# Mutations in a minibinder against a cupin

The target is a cupin from Pseudomonadota.

Target sequence: MHPRAQELIEALQLEAHPEGGYYRRLYQSSAHLEGGRPCATAIVFLLPAGQVSRWHRIDADELWHFYEGAPLQLLVAEQPDALRTPRLGPVALGQLPQQLVPAQAWQAARSTGAFSLVGCSVSPGFDFAGFSLLADDAQAQRDWPMLAQLYPELL

Starting binder sequence: GPGDVAGMTPEEVKALLEEYLAKFNNENLTPEEIARIAEEYKEIVAGALKEGIIDEDTEVEYLFYVAYAVWKQLQAQ

Backbone model:
Amino acid sequence: MHPRAQELIEALQLEAHPEGGYYRRLYQSSAHLEGGRPCATAIVFLLPAGQVSRWHRIDADELWHFYEGAPLQLLVAEQPDALRTPRLGPVALGQLPQQLVPAQAWQAARSTGAFSLVGCSVSPGFDFAGFSLLADDAQAQRDWPMLAQLYPELL
Amino acid sequence: GPGDVAGMTPEEVKALLEEYLAKFNNENLTPEEIARIAEEYKEIVAGALKEGIIDEDTEVEYLFYVAYAVWKQLQAQ
Repeated sequence: MHPRAQELIEALQLEAHPEGGYYRRLYQSSAHLEGGRPCATAIVFLLPAGQVSRWHRIDADELWHFYEGAPLQLLVAEQPDALRTPRLGPVALGQLPQQLVPAQAWQAARSTGAFSLVGCSVSPGFDFAGFSLLADDAQAQRDWPMLAQLYPELL
Repeated sequence: GPGDVAGMTPEEVKALLEEYLAKFNNENLTPEEIARIAEEYKEIVAGALKEGIIDEDTEVEYLFYVAYAVWKQLQAQ
């Protein structure tokens, strides 16, 4: 692992995420929706070379923010027949420092270099009850056949 | 051949690839015809990448479209 990535994991006290990479929640709204769900949550997320953020879906909008390292390649499927590959990184041709993944879209990511440190803000606030991995969802694999077929390394 | 796209604009390449995808609207394609259409499509994408008409992110998206079209044809059998 790149020395800077290891330093960041230790300094920020990051933990392994079920999708891959390392994270820590730094923000949870004190405001709540009916039923007790926070209005928003946000994490810092580090994705080193050799790891991926596996195909996953959440029941809320997710906003990705670039902080440090190499640009991050997002893969986003909102429909079974289409794929977007937005690049998250410093302002440059073909990339933005902020990218939206809409609720219910399948998403995956990998760093284009040694590591990427990013933020993920979720509204309504992140809840594992609304989180799914494609690898664990046989029906989703049938409904979204190209994700596993073309990207087995992201499963 | 299909991959000879030198001098085309990105919009012309996109339109050509859309014409290729539309060939999959034919419900009577044989497996050999499905494979040929897909191979020619991929040759156009590869040529466009080589000529700098499209970038690698666009290549990924275009290859996804033909993979889905082929899969959908095989489901209709």

Every structure and every effect on binding described here is computed rather than measured.

## Binder helix 3 and the target surface

What does Asp57Tyr + Ala67Trp, both in binder helix 3, do to the starting design?

Predicted affinity is lower, so the start remains the running best. Binder Asp57 originally forms a salt bridge with target Arg87, and binder Ala67 rests against target Leu150. The candidate cannot be placed reliably on the target. Lost charge or added bulk could be responsible, but the two mutations are not separated here.

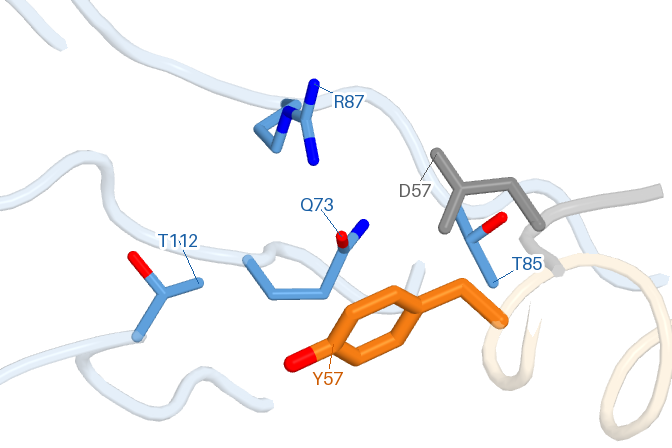
Asp57Tyr is shown with the old side chain in gray, the new one in orange, and target Gln73, Thr85, Arg87 and Thr112 in blue. Throughout, dashed lines are the polar contacts of just the one model drawn; the description keeps to bonds found in a majority of the models.

How does Glu61Asp, in the same helix, fare?

It ranks far lower and is dropped. Binder Glu61 hydrogen-bonds to the backbone and side chain of Thr85 in a target loop, whereas the aspartate version has no dependable binding position. Aspartate keeps the charge on a shorter side chain, which may hold it where this loop accommodates it poorly.

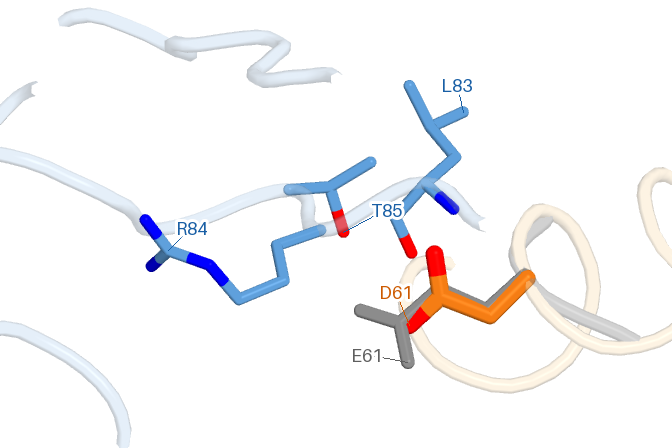
Glu61Asp is laid onto the earlier design's pose beside target Leu83, Arg84 and Thr85.

## Binder helix 1 and the contacts around the target's Asp81 loop

What follows from Tyr20Arg in binder helix 1?

The modelled interface improves greatly, and this becomes the running best. Neither tyrosine nor arginine keeps a steady contact with the target, though binder Tyr65 now lies against target Asp81. An indirect effect on the binder's fold or charge is possible, but the contacts do not explain so large a gain.

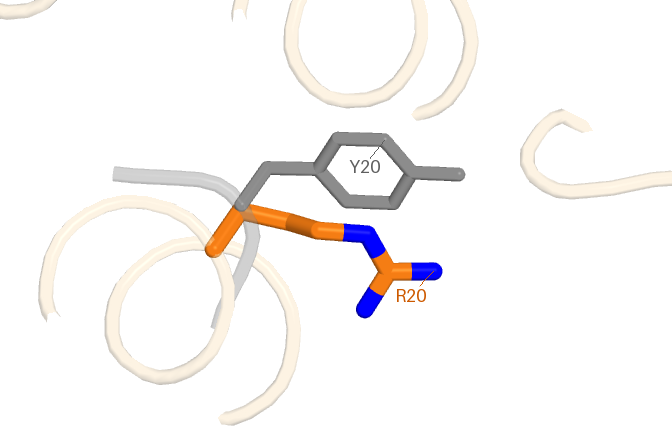
Tyr20Arg is shown with no target residue near enough to draw.

With Arg20 in place, what comes of Glu18Asn + Val60Ala, in helices 1 and 3?

Computed binding goes up, and both mutations are carried forward. Binder position 18 has no lasting target contact before or after. Binder Val60 grazes target Leu83, Thr85 and Tyr151, while alanine grazes only Leu83 and Tyr151, and binder Phe64 loses its contact with Tyr151. A smaller side chain may let the helix settle differently, but neither mutation can be credited alone.

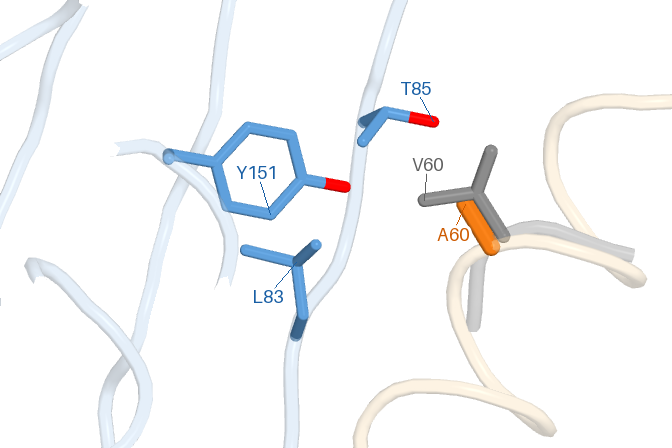
Val60Ala appears beside target Leu83, Thr85 and Tyr151.

Where does Tyr65Arg, in helix 3, rank?

It ranks higher and becomes the running best. Like the tyrosine, binder Arg65 lies against target Asp81, but its positive charge adds a salt bridge, a plausible source of the gain. Binder Glu61 also packs against target Thr85 and recovers hydrogen bonds to it that the preceding design lacks, while binder Asp57 gives up a hydrogen bond to that threonine.

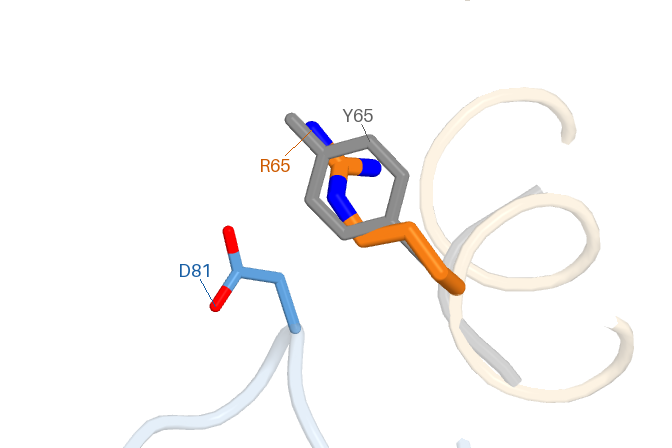
Tyr65Arg is drawn with target Asp81.

What happens with Tyr68Glu, a turn farther along the helix?

By the model, the candidate is far less likely to bind. Binder Tyr68 spans target Pro80, Asp81, Pro145 and Met146, and with glutamate no trustworthy complex emerges. The likely costs are the loss of a broad ring against the prolines and methionine, and a negative charge near Asp81. Tyrosine stays.

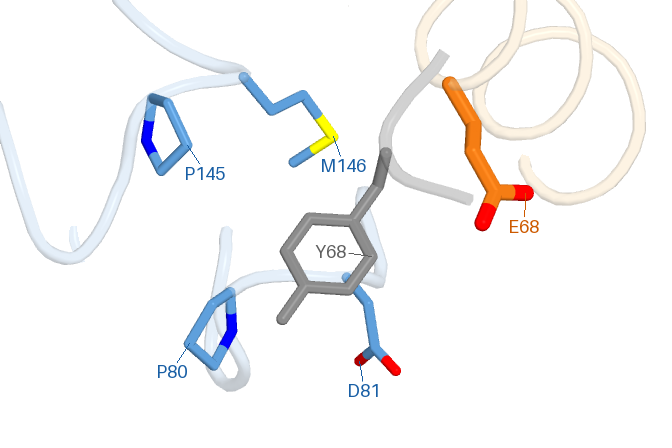
Tyr68Glu is shown among target Pro80, Asp81, Pro145 and Met146.

## The polar contacts of helix 3

Does Asp57Gln change the prediction?

Predicted affinity is about the same, and the running best keeps aspartate. The salt bridge to target Arg87 disappears, but glutamine hydrogen-bonds to target Gln73 and meets target Thr85 through packing and a backbone hydrogen bond. These contacts seem to compensate, so this position need not be charged.

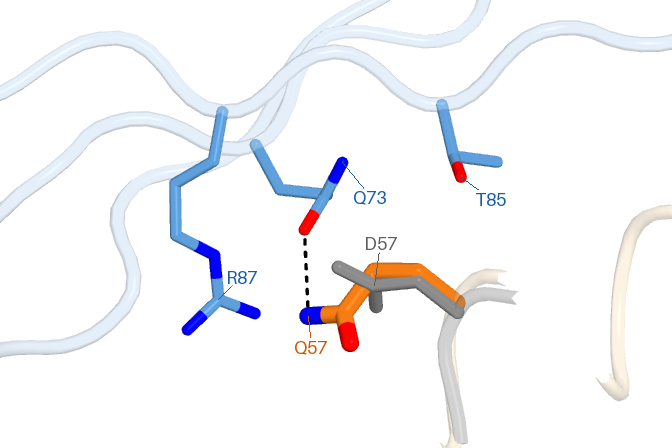
Asp57Gln appears with target Gln73, Thr85 and Arg87.

How does Arg65Asn compare with the running best?

Computed binding goes down, so arginine is retained. Binder Arg65 both packs against target Asp81 and pairs with its charge, whereas asparagine only brushes target Asp81 and Ala82. A short, neutral side chain probably offers too little to this acidic spot.

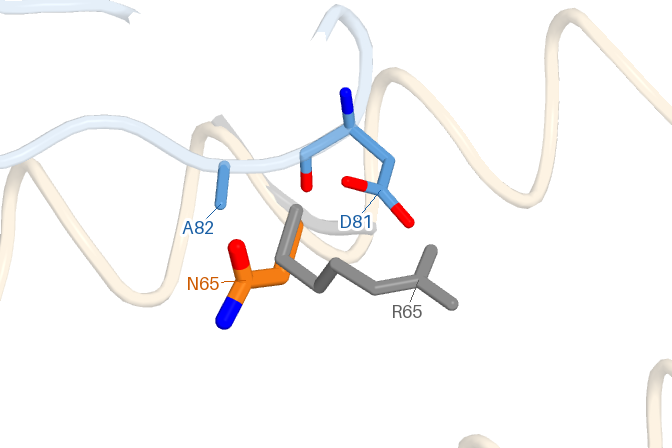
Arg65Asn is shown next to target Asp81 and Ala82.

What is the effect of Glu61Ala?

The ranking hardly moves, and glutamate stays. Alanine gives up the hydrogen bonds to target Thr85 and the packing along target Leu83, Arg84 and Thr85, keeping just a light touch on Leu83. Meanwhile, binder Glu56 gains a salt bridge with target Arg87, and binder Asp57 hydrogen-bonds to Thr85, which may offset the loss. This suggests that missing hydrogen bonds alone do not explain the earlier Glu61Asp result.

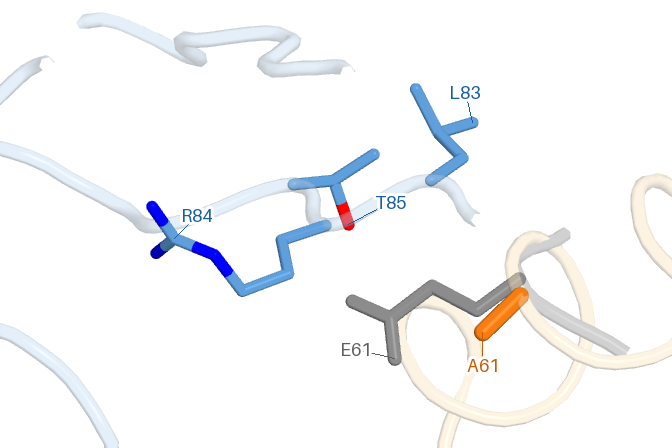
Glu61Ala is drawn against target Leu83, Arg84 and Thr85.

## The nonpolar face of helix 3

How does the model treat Glu61Leu + Trp71Leu?

The modelled interface deteriorates sharply, and neither mutation is kept. In the running best, binder Glu61 bonds to target Thr85 and binder Trp71 covers Pro145 and Met146 on a target helix. The candidate's placement is too uncertain to assign contacts. Leucine offers neither glutamate's polar tip nor tryptophan's broad ring, but this pair cannot show what each loss costs.

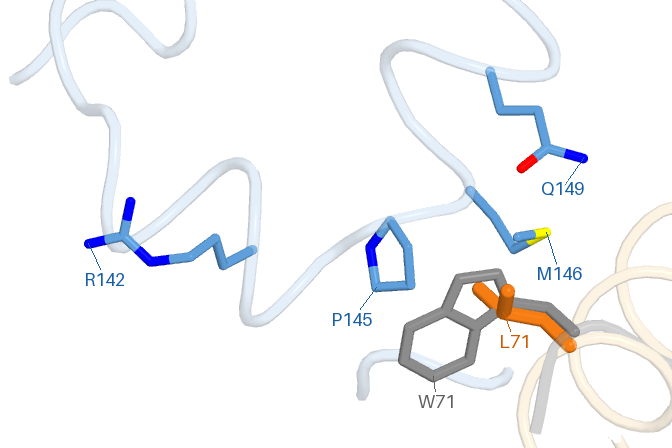
Trp71Leu is laid onto the earlier design's pose near target Arg142, Pro145, Met146 and Gln149.

What about Phe64Leu, in the middle of helix 3?

Predicted affinity is far lower, so phenylalanine remains. Binder Phe64 nestles between target loop residues Asp81, Ala82 and Leu83 and target helix residues Met146, Leu147 and Leu150. With leucine, the model finds no convincing way to seat the binder. Both side chains are hydrophobic, so the ring's size and flat shape probably matter.

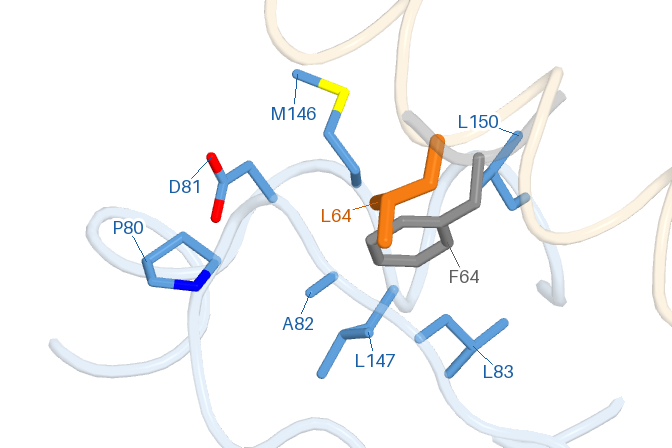
Phe64Leu is shown with target Pro80, Asp81, Ala82, Leu83, Met146, Leu147 and Leu150.

Where does Phe64Ile + Ala67Trp leave the design?

It ranks far below the running best and is set aside. Binder Ile64 contacts only target Leu83 and Tyr151, abandoning most of the ring's partners. Binder Trp67 extends alanine's contact with target Leu150 to Pro145, Met146 and Gln149. Elsewhere, binder Glu61, Arg65 and Tyr68 lose their packing against target Thr85, Asp81 and Met146, respectively. The pair appears to disturb how the whole helix sits, despite tryptophan's added contacts.

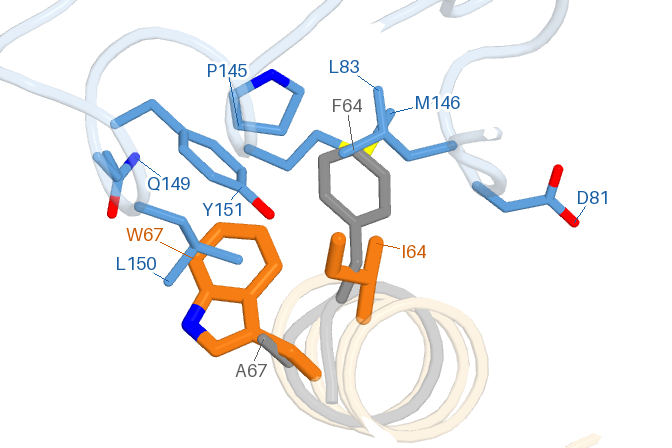
Phe64Ile + Ala67Trp appears with target Asp81, Leu83, Pro145, Met146, Gln149, Leu150 and Tyr151.

What does Ala67Glu do on its own?

Computed binding falls steeply, and alanine is kept. Its methyl group sits against target Leu150, while the glutamate candidate has no reliable bound arrangement. A larger, charged group probably fits badly against leucine, where it would shed water without gaining a polar partner.

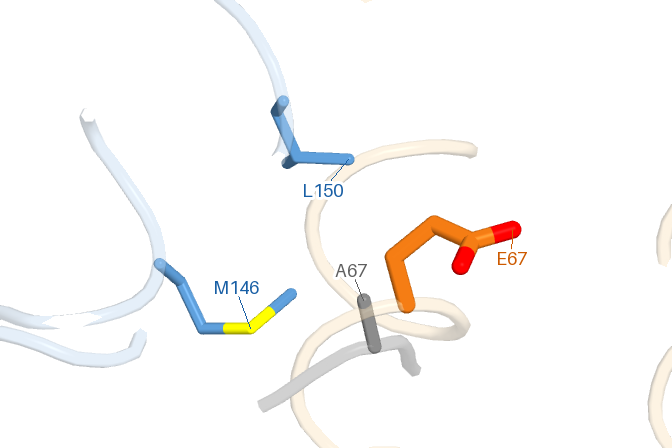
Ala67Glu is drawn beside target Met146 and Leu150.

## Along the target's Asp81 loop, and a binder loop

How does Glu61Leu fare with Trp71 left in place?

This candidate is much less likely to bind, by the model, and is discarded. Leucine only skims target Ala82 and Leu83, losing glutamate's bonds to target Thr85. Binder Asp57 picks up a hydrogen bond to Thr85, but binder Arg65 loses both its packing and its salt bridge with target Asp81. Since alanine is tolerated, leucine's branched bulk may be unsettling the neighbouring contacts. This mutation could also account for the Glu61Leu + Trp71Leu result by itself.

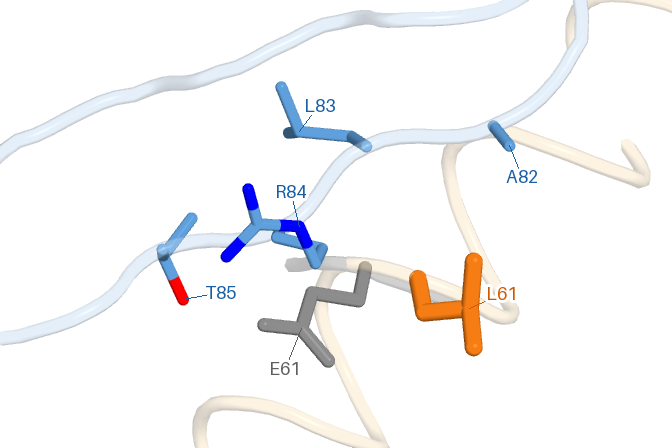
Glu61Leu is shown near target Ala82, Leu83, Arg84 and Thr85.

What results from Arg65Lys?

Computed binding is essentially unchanged, and arginine stays. Lysine makes only glancing contact with target Asp81 and Ala82, without arginine's salt bridge. Asparagine has similarly light contacts yet ranks lower, so a positive charge near Asp81 may matter more than a defined bridge.

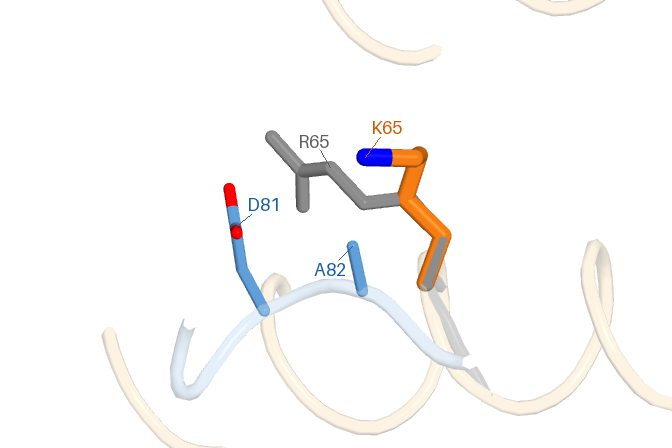
Arg65Lys appears alongside target Asp81 and Ala82.

How does the design respond to Tyr68Arg?

The modelled interface deteriorates greatly, so tyrosine is retained. Its ring lies across target Pro80, Asp81, Pro145 and Met146, whereas the arginine candidate cannot be positioned with confidence. Both charges fare badly here, which points to loss of the ring more than to repulsion from Asp81.

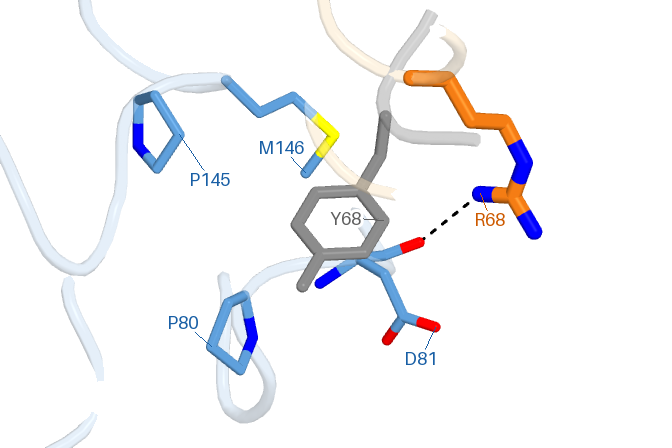
Tyr68Arg is drawn with target Pro80, Asp81, Pro145 and Met146.

What difference does Ile53Leu make, in the binder loop before helix 3?

Predicted affinity stays about level, and the running best is unchanged. Neither residue has a persistent target contact, and exchanging similar hydrophobic side chains presumably leaves the loop much as it is.

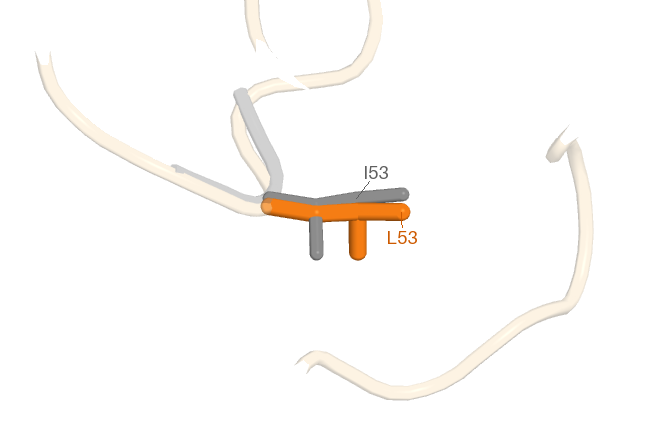
Ile53Leu is shown with no target residue close enough to include.

## The interface as a whole

The best design overall carries Glu18Asn + Tyr20Arg + Val60Ala + Tyr65Arg. It ranks far higher than the start, and its interface is predicted with confidence.

Final binder sequence: GPGDVAGMTPEEVKALLNERLAKFNNENLTPEEIARIAEEYKEIVAGALKEGIIDEDTEAEYLFRVAYAVWKQLQAQ

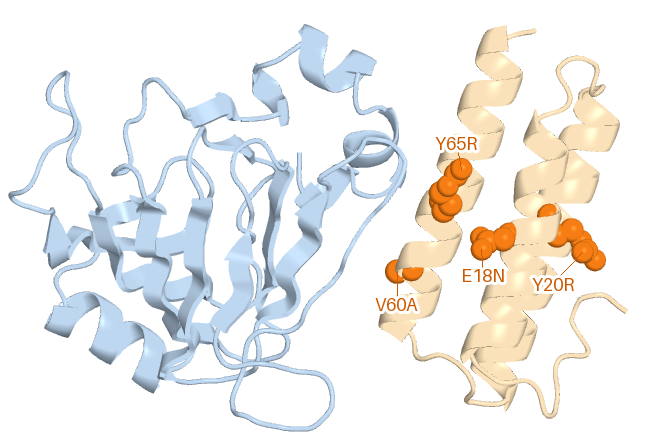
The whole final complex shows the target in pale blue and the binder in pale orange, with side chains that differ from the start as orange spheres.

The predictions favor a binder helix that lays aromatic rings between the target's Pro80–Leu83 loop and its helical Pro145–Leu150 patch. Binder Phe64 and Tyr68 appear to carry this contact, with a small Ala67 against target Leu150. Binder Trp71 covers target Pro145 and Met146, though its contribution is never isolated.

Around this patch, the model prefers arginine or lysine at binder position 65, near target Asp81. Binder position 57 accepts aspartate or glutamine, and position 61 accepts glutamate or alanine. Away from the main contacts, it strongly favors binder Arg20 and also favors Asn18 with Ala60, for reasons that remain unclear.

The predictions argue against leucine in place of the ring at binder position 64, either charge at 68, glutamate at 67, asparagine at 65, and aspartate or leucine at 61.